Interviewer: The target is a phage tail protein from Salmonella enterica, possibly one domain of it, with this sequence: SPLTCTPALLNLLAYDRDISRFDGEPLELFRRRVAYAFVNARDAGSVEGFISIFERLGIGYVELLERQPGIDWDVIQVRVTDSQIATNTQLMIQIIRQYGRTCRRYQFEVITSEQ
The starting binder is an antibody Fv, a heavy and a light variable domain: VH: EVQLQQSGPELVRPGASMKISCKASGYTITDHNMNWVKQSHGKNLEWIGLIYTLTGNTSYNQKFKGKATLTVDKSSSTAYMELLSLTSEDSAVYYCARTNYKKGSLRAMDYWGQGTTLTVSS VL: QAVVTQESALTTSPGETVTLTCRSSTGAVTTSNYANWVQEKPDHLFTGLIGGTSNRFPGVPARFSGSLIGDKAALTITGAQTEDEAIYFCALAFGPLRVFGGGTKLTVL

Predicted complex (target, then binder):
């Protein structure tokens, strides 16, 4: 299991699953990304599934907003709280790069945690 | 064997604060998020919130924002819930419950602690 | 605010099939509500049975199954046993929020 295996096997599984450890990534998070790579890839094909990846990897619940007034058609807004983005920016970028829709641009819409 | 062992029952005065602990064993605490649930009158369950134990992020039921604060100490494998400004309405049994992620069982609570009875008396 | 409604009580007999339901005030229950079924036995003993609508947790007997039936989430016990006498709660997710039903007391006579 990627959650408990040796570092050598973990790196092999990560390579096989197209998961690269980003700078400063805690080992526990990296193991989780490798362990759930298949489920995350499967879920990336729907809006609800894509949102679930953020929760599964510990960011929490985010909203996806498409076709908003005054926003270009190809822009998807990821609505997040200030606390979510302050501590999870690199992970969010990796999720978008790995599982986001092609031919779309993503931007963060930051709201206060009181909302 | 997965176990969630909660701290013992508490009797407190109105206006006080208290902290309930939930020690996880049989698994690595950062592999599963931790929910907290209130049971009133021996029947009704209310979800208080969730701590994402890997990142420290929290998500609260709006009803409990300002009442409950969730934290985790990874080194002791213990999750905590602090309840503030206690009133008689806070008298209840409180549970920790971990999230299971197998096969997309997102947000599902599989293992529960034994419960911590809080009595707030004036 | 969402309200989750369950039968207050149901009675069955050993060997019978019984179905408990879980309804949402906001509309039809879908897989996006991530239905979770939990069993409470005497002295506050809570055990998760099913998550994500239909995914049975390890160690849960095969007689327990979860599904969507019409507009509701459902827990079906196929071949009920006397030890299945308990209170069963469902919980539904609404965005970040989780809401429990009032629980169904299942009696097995």
């Amino acid at each position: 299991s990627p959650l408990t295996c040796t570092p050598a096997l973990l790196n092999l599984l990560a390579y096989d699953r197209d998961i690269s450890r980003f700078d400063g990534e805690p080992l526990e998070l990296f193991r989780r990304r490798v362990a759930y790579a298949f489920v995350n890839a499967r879920d990336a094909g729907s809006v609800e599934g894509f949102i679930s990846i953020f929760e599964r990897l510990g960011i929490g619940y985010v909203e996806l907003l498409e076709r908003q007034p005054g926003i270009d058609w190809d822009v998807i807004q990821v609505r997040v709280t200030d606390s979510q983005i302050a501590t999870n920016t690199q992970l969010m970028i990796q999720i978008i790069r790995q599982y986001g829709r092609t031919c779309r641009r993503y931007q963060f819409e930051v709201i206060t945690s009181e909302q | 064997e997965v176990q969630l062992q909660q701290s013992g029952p508490e009797l407190v005065r109105p206006g006080a604060s208290m902290k309930i602990s939930c020690k996880a064993s049989g698994y690595t605490i950062t592999d599963h998020n931790m929910n907290w649930v209130k049971q009133s009158h021996g029947k009704n369950l209310e979800w208080i919130g969730l701590i994402y134990t890997l990142t420290g992020n929290t998500s609260y039921n709006q009803k409990f924002k300002g009442k409950a604060t969730l934290t985790v100490d990874k080194s002791s494998s213990t999750a905590y819930m602090e309840l503030l400004s206690l009133t008689s309405e806070d008298s209840a049994v409180y549970y920790c419950a971990r999230t299971n992620y197998k096969k997309g069982s997102l947000r599902a609570m599989d293992y529960w602690g034994q419960g911590t009875t809080l009595t707030v008396s004036s | 605010q969402a309200v989750v409604t369950q039968e207050s009580a149901l009675t069955t007999s050993p060997g019978e099939t019984v179905t408990l339901t879980c309804r949402s005030s906001t509309g039809a229950v879908t897989t996006s509500n991530y239905a979770n079924w939990v069993q409470e036995k005497p002295d506050h003993l809570f055990t998760g049975l099913i998550g994500g609508t239909s995914n049975r947790f390890p160690g849960v007997p095969a007689r327990f199954s979860g599904s969507l039936i019409g507009d509701k989430a459902a827990l079906t016990i196929t071949g009920a046993q006397t030890e299945d006498e308990a209170i069963y709660f469902c919980a539904l997710a609404f965005g970040p929020l989780r809401v429990f039903g009032g629980g169904t007391k299942l009696t097995v006579l």
How does it sit on the target?

Designer: There is no trustworthy answer yet. The model doesn't settle on a placement, so I can't name a single dependable contact. Binding changes here are judged by how a structure prediction model rates the interface, not by a lab experiment, and the structures are computed too. Residues are numbered straight along each chain. H: and L: mark the binder's chains; I'll say when a residue is the target's.

Interviewer: The first step is H:Y101→D, in the third heavy-chain loop, H3. Is it a gain-of-affinity substitution?

Designer: Yes, predicted affinity improves, and this becomes the parent. With Y101 no contact can be read with confidence. With D101 the complex takes a readable pose, and the new acid forms a salt bridge with the target's R32. Opposite charges attract, which probably helps.

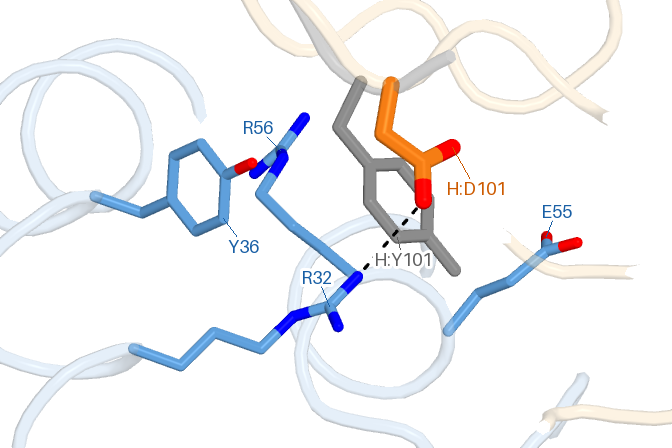
H:Y101→D, with the old side chain in gray, the new one in orange and the target's R32, Y36, E55 and R56 in blue. In every panel, a dashed line is a polar contact in that particular model; the discussion ignores those that don't recur across predictions.

Interviewer: Next is H:Y52→K, in the second heavy-chain loop, H2. True or false: it would cost the binder some of its binding to the target.

Designer: True, and the predicted loss is large, so the parent stays. In the parent, Y52 hydrogen-bonds to the target's E55 and lies against E55, G58 and G60. With K52 the model finds no dependable placement. Lysine could in principle attract E55, but it lacks tyrosine's aromatic ring, which I suspect matters against those glycines.

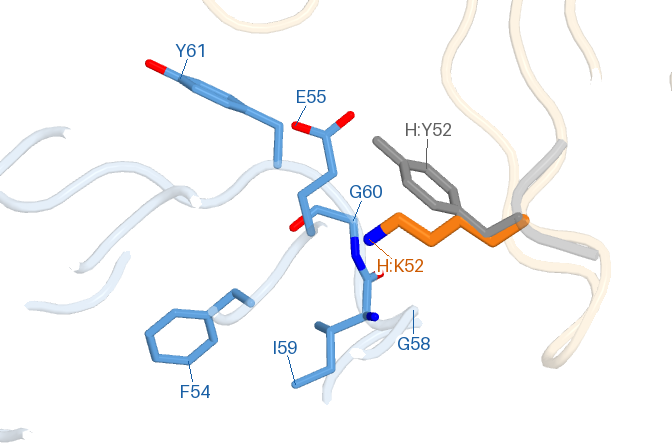
H:Y52→K, laid onto the earlier design's pose, with the target's F54, E55, G58, I59, G60 and Y61.

Interviewer: Could H:T55→P, also in H2, weaken the interaction with the target?

Designer: Yes, the model expects it to weaken it severely, and the parent is kept. T55 hydrogen-bonds to the backbone of the target's G58 and rests against that residue. Proline's side chain has no hydroxyl, so it can't replace that bond, a likely part of the problem. No reliable pose remains to show more.

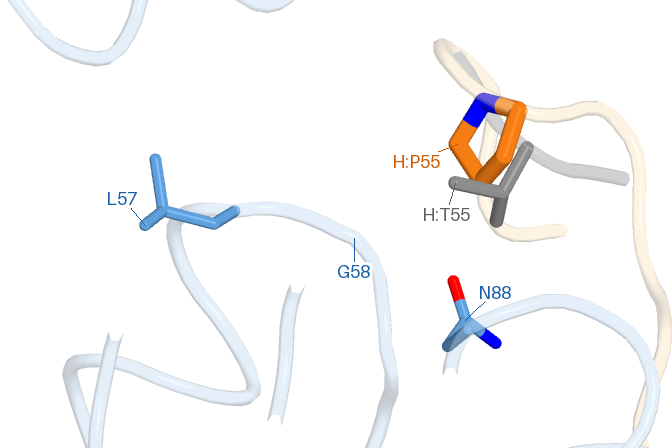
H:T55→P, with the target's L57, G58 and N88.

Interviewer: Now the light chain's third loop, L3. Tell me what L:P96→L does to affinity for the target.

Designer: Lowers it, by a wide margin in the prediction, so the parent is unchanged. P96 sits against the target's Y61. Leucine is also hydrophobic, so lost greasiness isn't the explanation. Its different shape may be, but the variant has no settled pose in which to check.

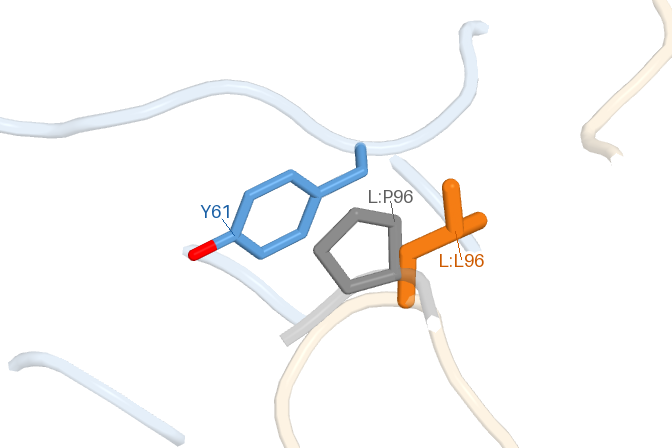
L:P96→L, with the target's Y61.

Interviewer: My supervisor wants this one checked: back at H2, is the H:Y52→W version a better binder than the parent?

Designer: No, it's predicted to be a much poorer binder, and the parent stands. Tryptophan keeps an aromatic ring but is bulkier and has no hydroxyl. The parent's Y52 both bonds to the target's E55 and covers E55, G58 and G60. Either the size or the missing hydroxyl could be at fault; without a confident placement for W52, I can't separate them.

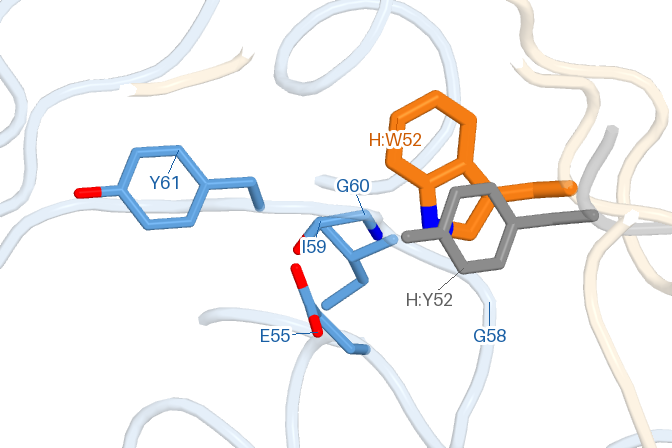
H:Y52→W, with the target's E55, G58, I59, G60 and Y61.

Interviewer: Is L:G95→R, in L3, a gain-of-affinity substitution?

Designer: No, it sharply reduces predicted affinity, and the parent carries on. G95 makes only marginal contact with the target's Y61, so little direct contact is at stake. Arginine is far larger and charged, and may not fit where glycine does. The model offers no firm pose for it.

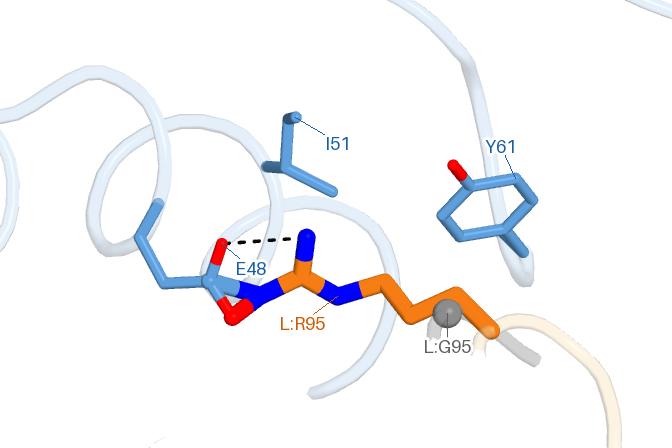
L:G95→R, with the target's E48, I51 and Y61.

Interviewer: True or false: H:N57→G, in H2, would cost the binder some of its binding.

Designer: True, a large predicted loss, so the parent remains. N57 hydrogen-bonds to the backbone of the target's G58 and I59. Glycine has no side chain to make those bonds, which plausibly explains the drop. Again, the variant's placement is too uncertain to read.

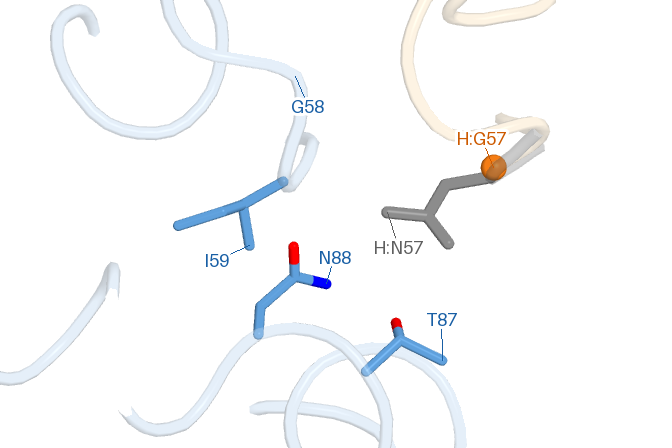
H:N57→G, with the target's G58, I59, T87 and N88.

Interviewer: Could H:L106→M, in H3, weaken the interaction?

Designer: Unlikely; predicted affinity stays about the same. The parent isn't replaced. L106 nestles against the target's S52, E55 and R56, and M106 still covers E55 and R56. Both side chains are hydrophobic and similar in size, which probably makes the swap tolerable.

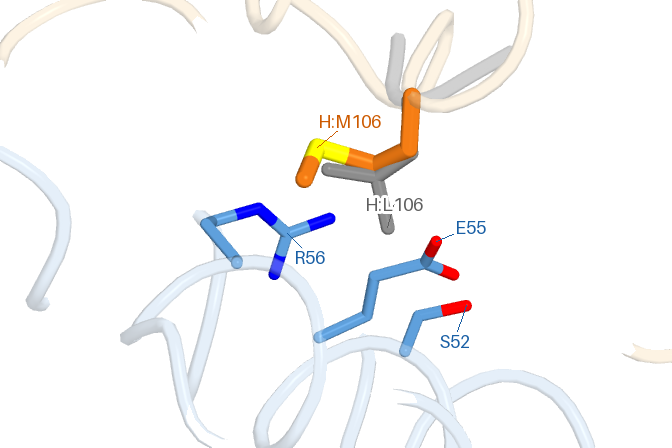
H:L106→M, with the target's S52, E55 and R56.

Interviewer: Tell me what H:L54→I, in H2, does to affinity.

Designer: Raises it, according to the prediction, and I54 joins D101 in the new parent. Both leucine and isoleucine press on the target's E28, L29 and R32. Nearby, a backbone hydrogen bond to R32 passes from H:T30 to H:D31. That is close to an even trade, so the contacts don't really explain the gain.

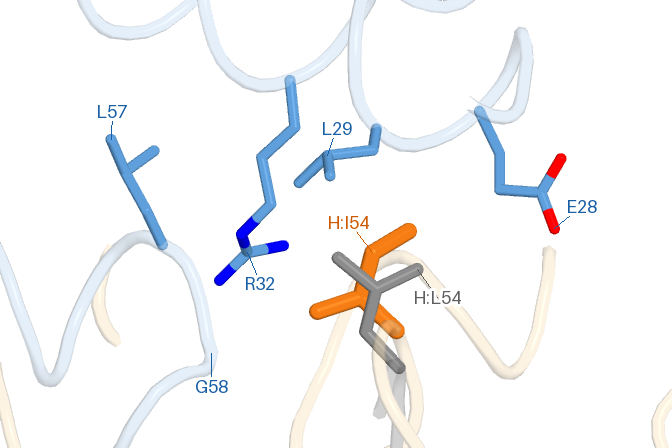
H:L54→I, with the target's E28, L29, R32, L57 and G58.

Interviewer: Another one for my supervisor: is the H:Y52→H version a better binder than this parent?

Designer: No, it's modelled as a far poorer binder, and the parent holds. Histidine is a smaller ring without tyrosine's hydroxyl. Y52 still bonds to the target's E55 and covers E55, G58 and G60 in the parent, whereas H52 yields no dependable pose. An aromatic ring alone seems not to be enough.

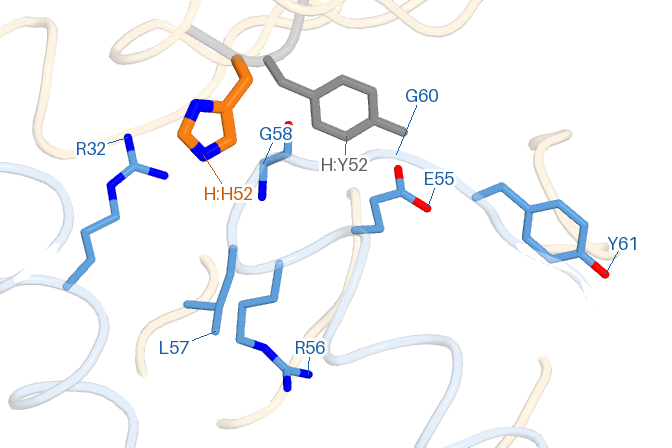
H:Y52→H, with the target's R32, E55, R56, L57, G58, G60 and Y61.

Interviewer: Is H:I54→S a gain-of-affinity substitution?

Designer: No, predicted affinity falls heavily, and I54 stays in the parent. I54 covers the target's E28, L29 and R32. Serine is small and polar, so it would offer much less hydrophobic surface, a likely reason for the loss. The model can't place this variant with confidence.

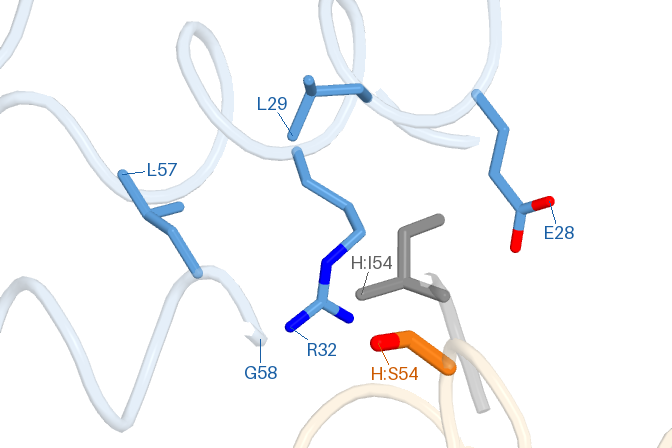
H:I54→S, with the target's E28, L29, R32, L57 and G58.

Interviewer: True or false: H:R107→E, in H3, would cost the binder some of its binding.

Designer: True, some binding is predicted to be lost, though less drastically than with serine at 54. The parent is retained. R107 forms a salt bridge with the target's E55; E107 makes no lasting contact. Two acids repel each other, so reversing the charge probably hurts here.

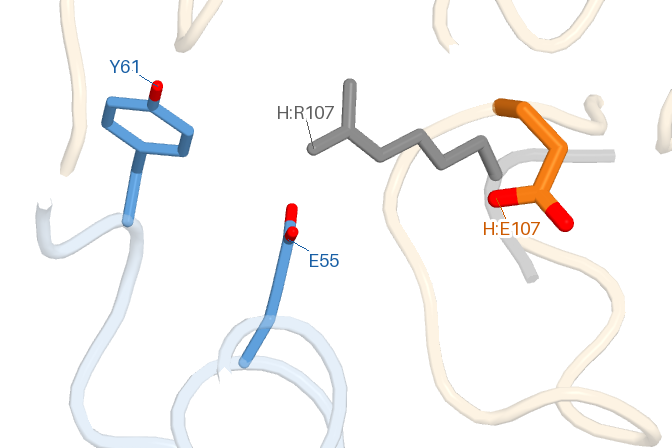
H:R107→E, with the target's E55 and Y61.

Interviewer: Could H:D31→N/L:P96→V, one change in the first heavy-chain loop and one in L3, weaken the interaction?

Designer: Yes, the pair is expected to weaken it, and the parent stays. D31's backbone hydrogen bond to the target's R32 disappears, leaving N31 only grazing L3 and R32 of the target. V96 still sits against the target's Y61, as P96 does. The lost bond may contribute, but the changes come together, so neither can be blamed alone.

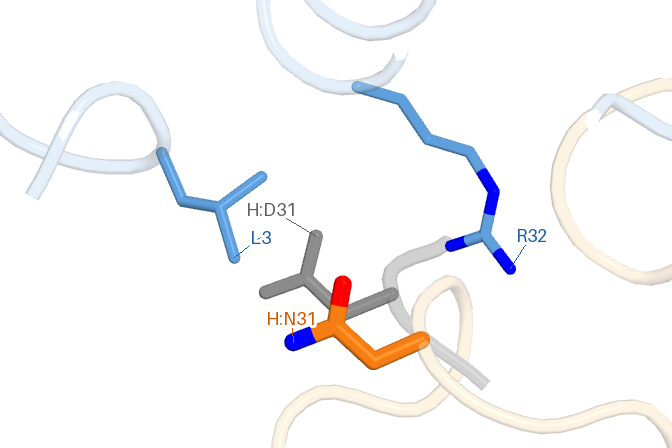
H:D31→N from the paired change, with the target's L3 and R32.

Interviewer: H:N57→G returns, now with I54 in the parent. Tell me what it does to affinity.

Designer: Leaves it roughly unchanged in the prediction, so the parent keeps N57. The side-chain bonds to the backbone of the target's G58 and I59 vanish, and G57 makes no steady contact. Meanwhile H:T30 gains a backbone hydrogen bond to the target's R32, which may compensate. The same change does great harm beside L54, so its cost seems to depend on the surroundings.

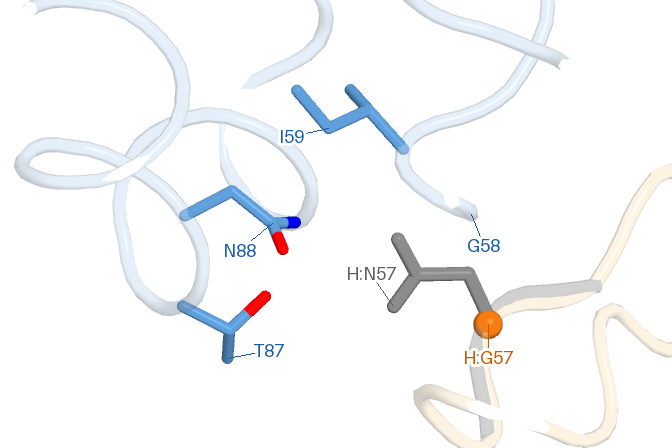
H:N57→G in the parent carrying I54, with the target's G58, I59, T87 and N88.

Interviewer: For my supervisor again: is the H:D101→F/H:K102→R version, both changes in H3, a better binder than the parent?

Designer: Yes, it's the better binder by prediction, and it becomes the parent. The contacts make that surprising. D101 gives up its salt bridge with the target's R32, and F101 only brushes R32, Y36 and R56. K102 has a slight contact with Y36; R102 has none that lasts. H:T30 gains a backbone hydrogen bond to R32, but that hardly accounts for everything, and the two changes can't be credited separately.

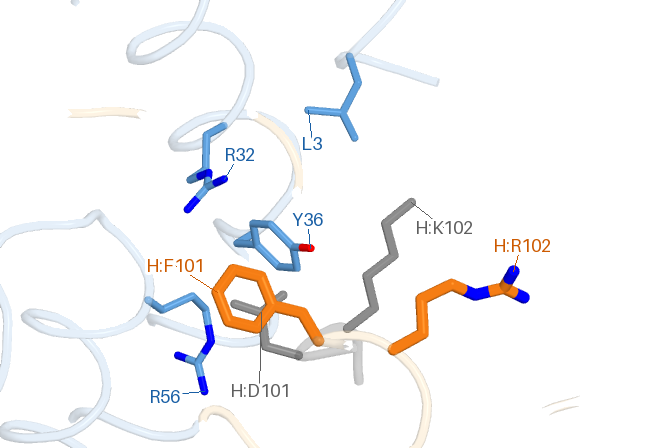
H:D101→F/H:K102→R, with the target's L3, R32, Y36 and R56.

Interviewer: Is H:Y52→W/L:R98→K, in H2 and L3, a gain-of-affinity substitution?

Designer: No, it greatly reduces predicted affinity, and the parent survives. W52 lies against the target's G58, G60 and Y61 but loses the hydrogen bond to E55. K98 keeps a positive charge, yet R98's salt bridge with E55 is gone. The whole pose shifts: F101 gains contacts with E55 and R56, while I54, N57 and L106 each lose some. Losing two links to E55 is a plausible reason. Tryptophan at 52 also fails alone in an earlier parent, but lysine at 98 is never isolated.

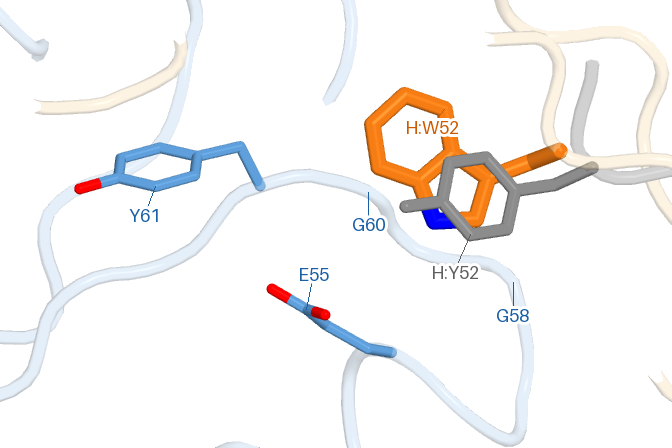
H:Y52→W from the paired change, with the target's E55, G58, G60 and Y61.

Interviewer: So which design is best overall?

Designer: The parent from the F101/R102 step, which also carries I54. It's predicted to be far better than the start, with a moderately confident interface. Its sequence is: VH: EVQLQQSGPELVRPGASMKISCKASGYTITDHNMNWVKQSHGKNLEWIGLIYTITGNTSYNQKFKGKATLTVDKSSSTAYMELLSLTSEDSAVYYCARTNFRKGSLRAMDYWGQGTTLTVSS VL: QAVVTQESALTTSPGETVTLTCRSSTGAVTTSNYANWVQEKPDHLFTGLIGGTSNRFPGVPARFSGSLIGDKAALTITGAQTEDEAIYFCALAFGPLRVFGGGTKLTVL

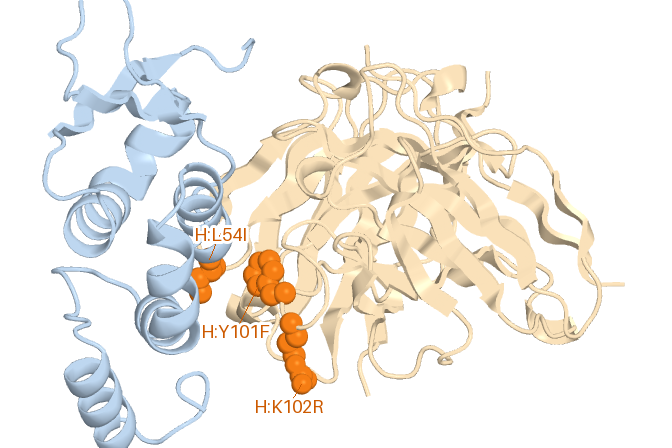
The whole final complex, with the target in pale blue, the binder in pale orange and the side chains that differ from the start as orange spheres.

Interviewer: What does this target want from a binder?

Designer: The predictions favor an H2 loop that fits closely. Keep tyrosine at H:52, where it bonds to the target's E55 and covers G58 and G60; lysine, histidine and tryptophan all fare badly. Keep a hydrophobic side chain at H:54 against E28, L29 and R32: isoleucine beats leucine, and serine fails. Keep threonine at H:55 for G58, and avoid proline. Asparagine at H:57 is the cautious choice, since glycine is tolerated only in one of two settings.

The target's E55 calls for positive charge. Arginine at H:107 suits it, and glutamate there does not. Arginine at L:98 makes a salt bridge with it too, though its own importance is untested. At H:106, leucine and methionine both serve, so a medium-sized hydrophobic side chain looks right.

In L3, keep proline at L:96 beside the target's Y61 and glycine at L:95; leucine and arginine, respectively, are predicted to be costly. Valine at 96 is tried only alongside H:D31→N, so its own effect is open.

H:101 is the least settled. Aspartate improves on tyrosine, and phenylalanine improves on aspartate, but only together with R102. So a salt bridge to the target's R32 helps explain one gain without being essential. All of this is a set of predictions to test, not proof of binding.